A nanobody against a pyridoxamine 5'-phosphate oxidase family protein

The surface this nanobody covers is made of strands, neighbouring loops and one face of a helix, and it mixes acidic side chains with aromatic and aliphatic ones. It belongs to a pyridoxamine 5'-phosphate oxidase family protein from Burkholderiales. All structures and outcomes here come from computational prediction and assessment of the interface, not from measurement.

The target sequence is: MSQPHEPMALPPPALNALQRCCPVLVLSVDADGYARSTYSWAVAVGKDVLRFGVDGGGATDANLTREGRVSIQLIGEGGMNLLLRGPVCRLPSNPLALGEIDMRAWQMRLAGQQDQAWLGVRTSALRYHATESAAETALRELEARIGLELLVPGCLLA

The starting nanobody is: DVQLVESGGGLVQAGGSLRVSCAASGRTFSTDTMGWFRQAPGKEREFVAAIRVKRDRTYYADSVKGRFTISRDSAKNTVYLQMNSLKPEDTAVYYCAARDGYWWLPSSEAPFYNYWGQGTQVTVSS

Residues are numbered sequentially along each chain, not by an antibody scheme. Mutations are always in the binder, and each step is compared with the reference, the best design so far.

Step 1. What does D32Y + D100N do, given that neither aspartate, one in CDR1 and one in CDR3, holds a steady contact with the target?

Result: The pair is predicted to stabilize the complex and enters the reference. Neither new residue makes steady contact, but binder R52 and W103 gain interactions with target D102, while a few others lapse. Shedding two negative charges may suit this acidic surface.

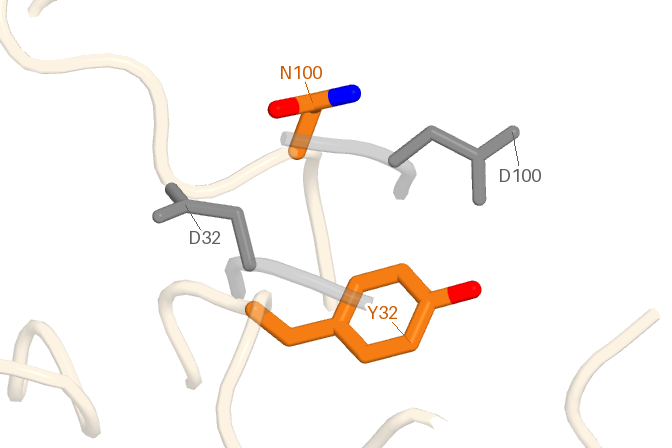
D32Y + D100N, with no target residue near enough to draw; close-ups show old side chains in gray, new ones in orange and target residues in blue. Throughout, dashed lines are the polar contacts of just the one model drawn; the discussion ignores those that don't recur across predictions.

Step 2. In CDR3, L105 grazes target E100 and L142, S107 grazes E100, and S108 hydrogen-bonds to it. How does L105R + S107D + S108K fare?

Result: The prediction is strong destabilization, with no reliable binding pose. Three new charges may be too many for this stretch, and the aspartate could repel target E100.

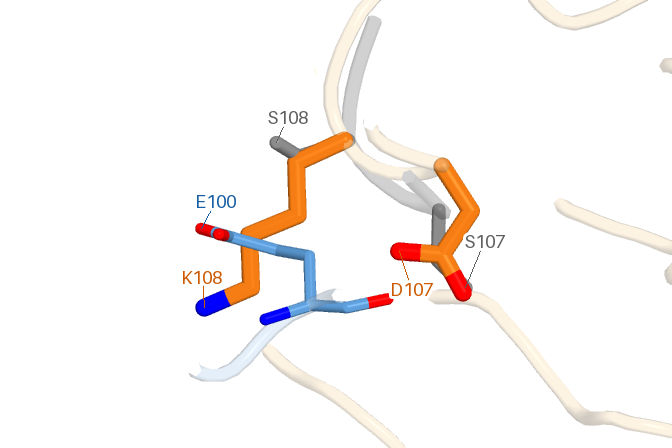
S107D and S108K overlaid on the reference pose, beside target E100.

Step 3. K54 in CDR2 and Y102 in CDR3 have no steady partners, while W104 rests against target W41 and Y128. What follows from K54D + Y102M + W104F?

Result: Together they are predicted to stabilize the complex, and all three are kept. F104 packs against target Y39, W41 and Y128, and M102 brushes Y128. Binder W103 trades some contacts for hydrogen bonds to target T38 and the Y39 backbone. The smaller ring may seat the loop better, though it cannot be credited alone. The gain comes even with D54 near the like charge of target D55.

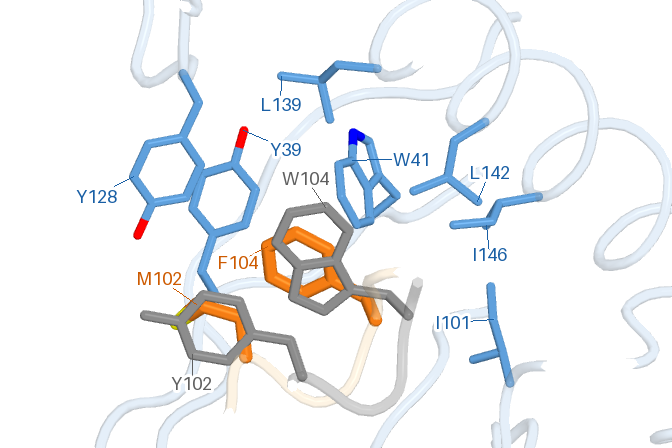
W104F and Y102M among target residues including Y39, W41 and Y128.

Step 4. Neither S30 in CDR1 nor G101 in CDR3 touches the target steadily. What about S30R + G101L?

Result: A more stable complex is predicted, and both mutations carry forward. Neither gains a partner, so contacts do not explain the improvement. Replacing glycine might stiffen CDR3.

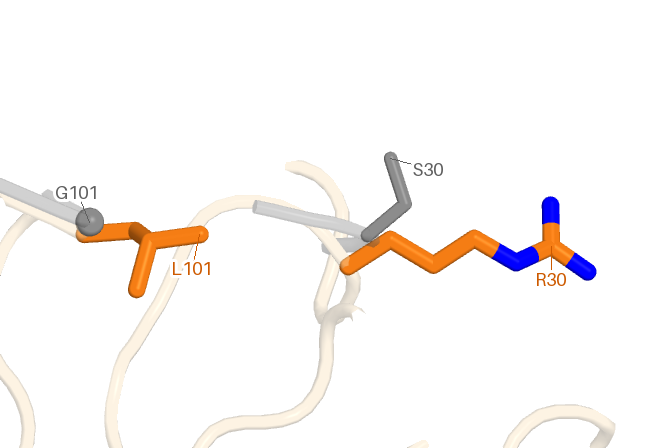
S30R + G101L, with no target residue within drawing range.

Step 5. Binder F104 lies against target Y39, W41 and Y128, and P106 against I101 and L142. What is the effect of F104I + P106Y?

Result: This pair is predicted to destabilize the complex severely, leaving its pose uncertain. Isoleucine lacks a flat ring to lay against the aromatics, and tyrosine replaces a compact, rigid residue with a bulky one. Either could be responsible.

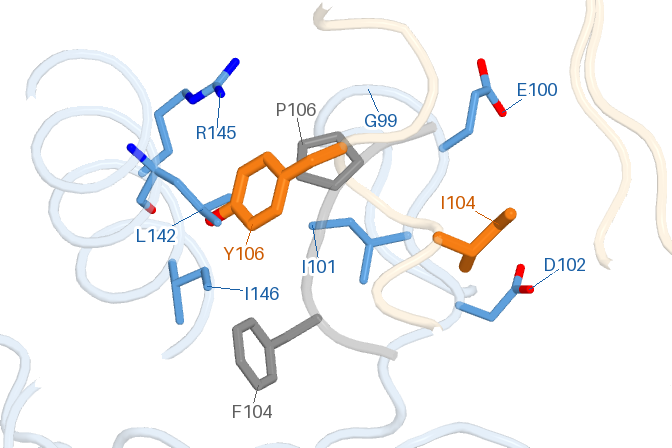
F104I + P106Y overlaid on the reference pose, near target residues including I101 and L142.

Step 6. Binder M102 only brushes target Y128, while F104 sits in the aromatic cluster. Where does M102P + F104W lead?

Result: It leads to a large predicted destabilization. W104 keeps the three aromatic partners and adds target L142, but binder W103 loses its hold on target S40 and the Y39 backbone. Tryptophan occupied position 104 in earlier references, so a proline distorting the loop is a plausible, unproven cause.

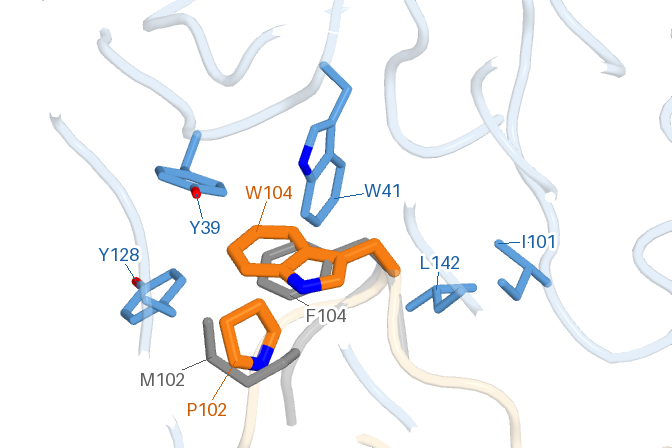
M102P + F104W with target Y39, W41, I101, Y128 and L142.

Step 7. Besides F104 in its cluster, the binder has L105 skimming target I101 and L142, and P111 against A134, A135 and A138 on the helix. What comes of F104Y + L105Q + P111N?

Result: The complex is predicted to be far less stable, and no dependable pose emerges. All three mutations bring polar groups to largely nonpolar contacts, where shedding water is probably costly.

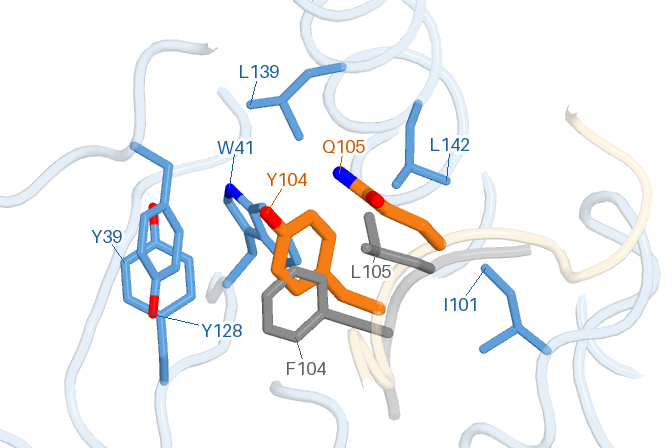
F104Y and L105Q overlaid on the reference pose, near target residues including Y39, W41, Y128 and L142.

Step 8. R55 in CDR2 forms a salt bridge with target D55 and a hydrogen bond to the G56 backbone; binder S108 now has no steady partner. How does R55H + S108W compare?

Result: Strong destabilization is predicted, and the binder cannot be placed with confidence. Histidine is shorter than arginine and mostly neutral, so it probably cannot replace the bridge. Tryptophan may also crowd CDR3.

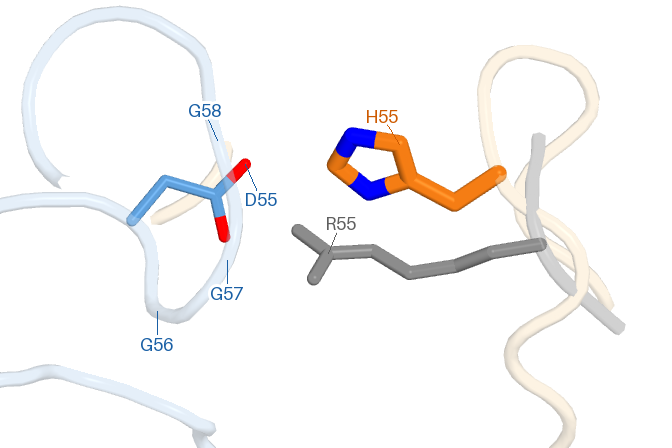
R55H beside target D55, G56, G57 and G58.

Step 9. R57 in CDR2 pairs with target D102, and binder F104 with the three aromatics. What does R57I + F104Y bring?

Result: It is predicted to destabilize the complex greatly, again without a trustworthy pose. Isoleucine cannot pair with an acid, and tyrosine may bury an unsatisfied hydroxyl. F104Y also appears in step 7, but never alone.

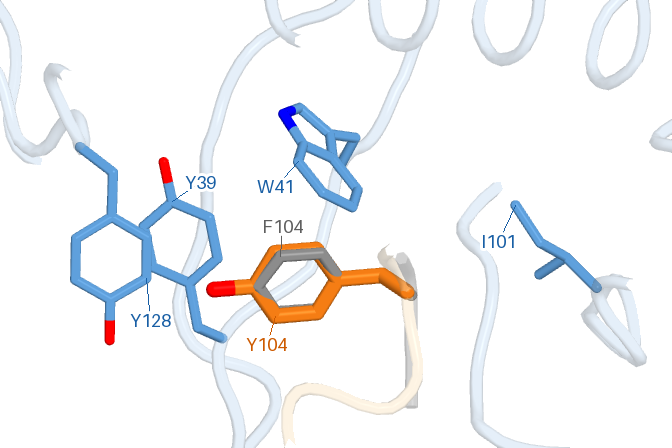
F104Y with target Y39, W41, I101 and Y128.

Step 10. Binder W103 hydrogen-bonds to target T38 and the Y39 backbone and packs against S40, G53, V54, D55 and M103. Binder P106 meets target I101 and L142. What happens with W103L + P106Y?

Result: Predicted stability falls sharply, and the pose is unresolved. Leucine has neither the breadth of tryptophan nor its ring NH, so it likely leaves this site underfilled. P106Y, shared with step 5, may contribute.

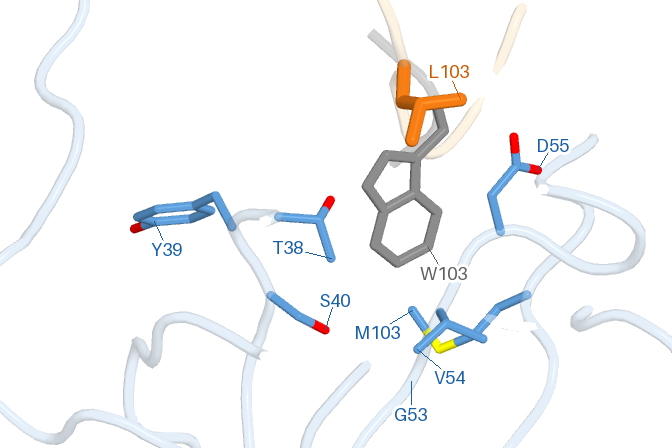
W103L overlaid on the reference pose, with target T38, Y39, S40, G53, V54, D55 and M103.

Step 11. Binder S107 lightly touches target E100, and S108 has no steady contact. What does S107Y + S108N change?

Result: The pair is predicted to destabilize the complex. Y107 packs on target E100 and forms a backbone hydrogen bond with it, while N108 grazes it. However, binder Y59 loses its E100 packing and W103 its bond to the target Y39 backbone. Larger residues here may displace existing contacts.

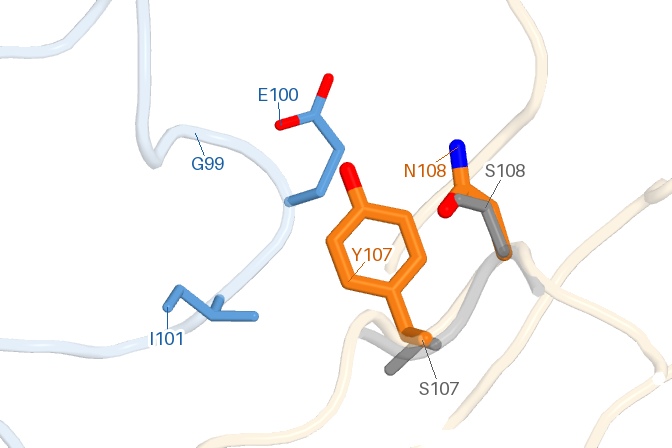
S107Y + S108N next to target G99, E100 and I101.

Step 12. V53 in CDR2 and E109 in CDR3 both lack steady partners. What should we expect of V53F + E109I?

Result: These mutations are predicted to stabilize the complex and join the reference. F53 makes no steady contact, I109 brushes target A138, and binder F112 now reaches target L142. Replacing a charge with a nonpolar side chain may help CDR3 settle against the helix.

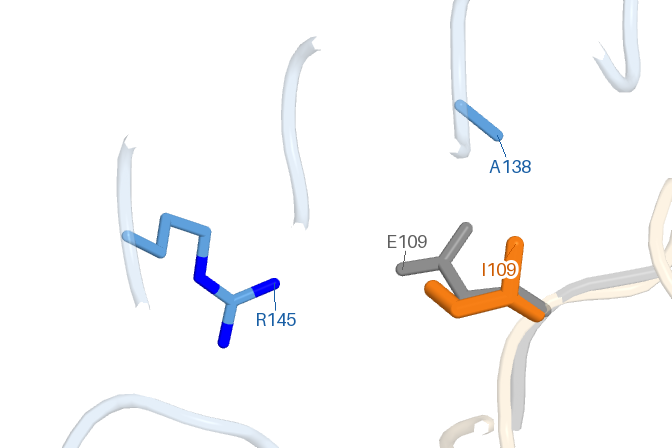
E109I near target A138 and R145.

Step 13. Binder L105 skims target E100, I101 and L142, while F112 covers A138, L139 and L142. How does L105W + F112V turn out?

Result: A much less stable complex is predicted. W105 takes over target A138 and L139, and V112 merely grazes A135. Binder W103 loses both hydrogen bonds, and F104 loses target Y39. Moving the bulk along CDR3 seems to pull it from the strands.

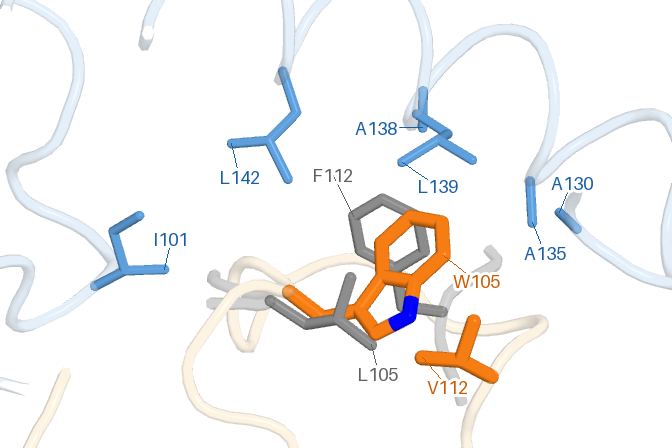
L105W + F112V with target residues including A135, A138, L139 and L142.

Step 14. Binder R57 bridges to target D102, S107 now shares a backbone hydrogen bond with E100, and F112 lies on the helix. What is the outcome of R57K + S107A + F112L?

Result: The trio is predicted to destabilize the complex. K57 retains the salt bridge, but A107 only grazes target E100, and L112 packs on A135 and A138 instead of reaching L139 and L142. The lost bond and reduced leucine packing are the likelier causes.

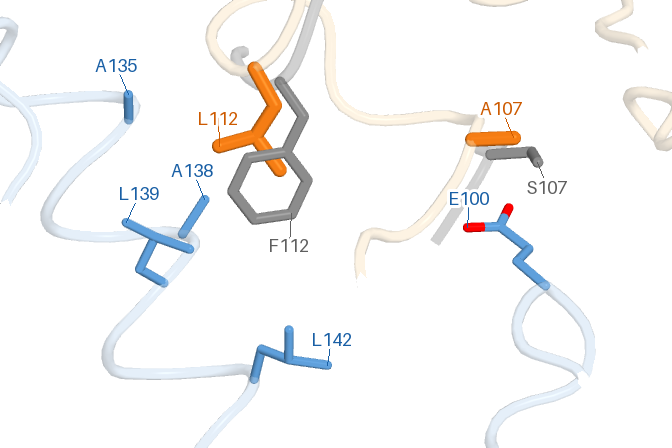
F112L and S107A with target E100, A135, A138, L139 and L142.

Step 15. In CDR2, R57 pairs with target D102, and Y59 packs on E100 and D102 and hydrogen-bonds to the latter. Binder S107 bonds to the target E100 backbone. What about R57Q + Y59L + S107T?

Result: The predicted destabilization is large. T107 still bonds to target E100, but Q57 hardly reaches D102 and L59 shifts to G99. Losing both partners of target D102 at once probably matters, and some helix packing lapses too.

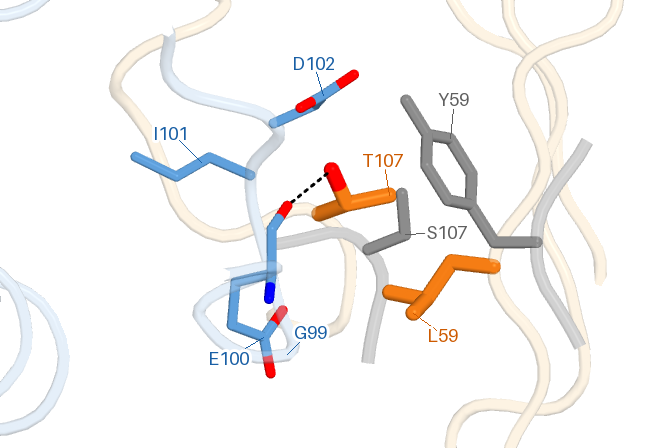
Y59L and S107T with target G99, E100, I101 and D102.

Step 16. Binder Y32 has no steady contact, and R57 has its bridge to target D102. What does Y32K + R57K do?

Result: Predicted stability is essentially unchanged, and the reference stays. K32 finds no partner and K57 only brushes target D102. Unless Y32K compensates, that bridge is dispensable, which points to the other mutations in step 14.

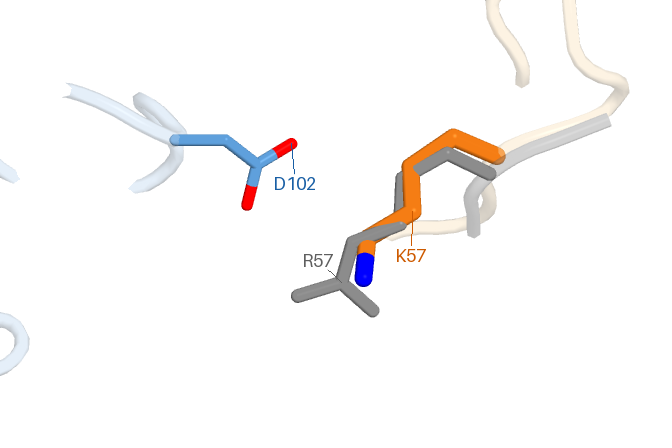
R57K beside target D102.

Step 17. Binder R55 bridges to target D55 and bonds to the G56 and G57 backbone, while M102 brushes Y128. How does R55I + M102R fare?

Result: It is predicted to destabilize the complex strongly. Neither new residue holds a contact, and binder F112 loses target L142. As in step 8, losing the arginine's charge and hydrogen bonds is a likely cause, though the second mutation may share responsibility.

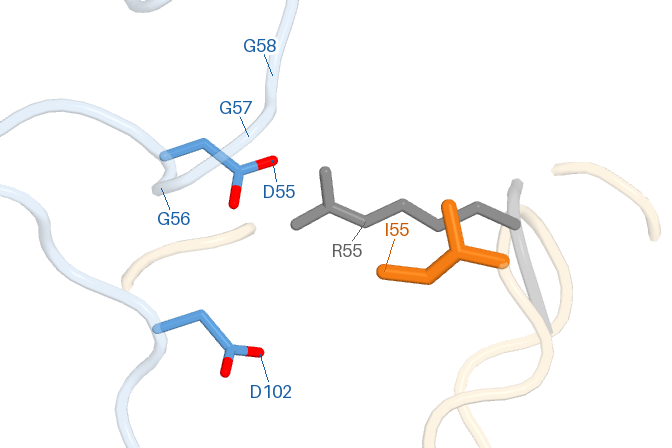
R55I with target D55, G56, G57, G58 and D102.

The best design is the reference from step 12, carrying S30R + D32Y + V53F + K54D + D100N + G101L + Y102M + W104F + E109I. Its interface is confidently modelled, and the complex is predicted to be far more stable than at the start.

Its sequence is: DVQLVESGGGLVQAGGSLRVSCAASGRTFRTYTMGWFRQAPGKEREFVAAIRFDRDRTYYADSVKGRFTISRDSAKNTVYLQMNSLKPEDTAVYYCAARNLMWFLPSSIAPFYNYWGQGTQVTVSS

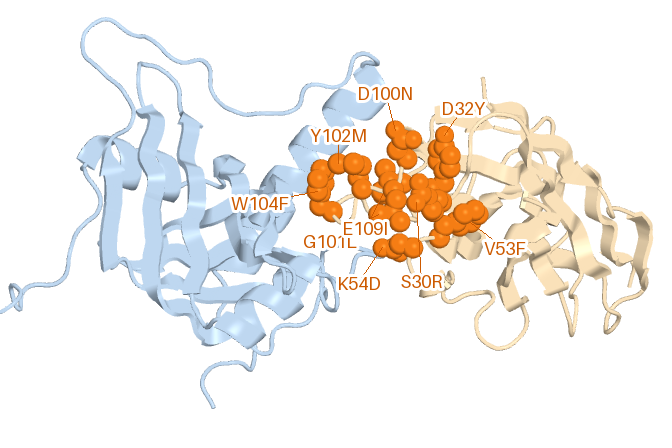
The whole final complex, with the target in pale blue, the binder in pale orange and side chains that differ from the start as orange spheres.

What does this target want from a binder? In CDR3, the predictions favor tryptophan at 103 against the target's strands and phenylalanine at 104 against target Y39, W41 and Y128. They favor compact prolines at 106 and 111, phenylalanine at 112 on the helix, and small serines at 107 and 108 beside target E100. In CDR2, they favor arginines at 52 and 55 for target D55, and tyrosine at 59 with a positive residue at 57 for target D102.

They disfavor polar or charged groups on the nonpolar contacts, extra bulk from binder positions 105 to 108, and shrinking the aromatics at 103 or 112. Most of the retained mutations lie outside the main contacts, and several remove acidic side chains. Since every step combines mutations, these preferences for single positions remain inferences.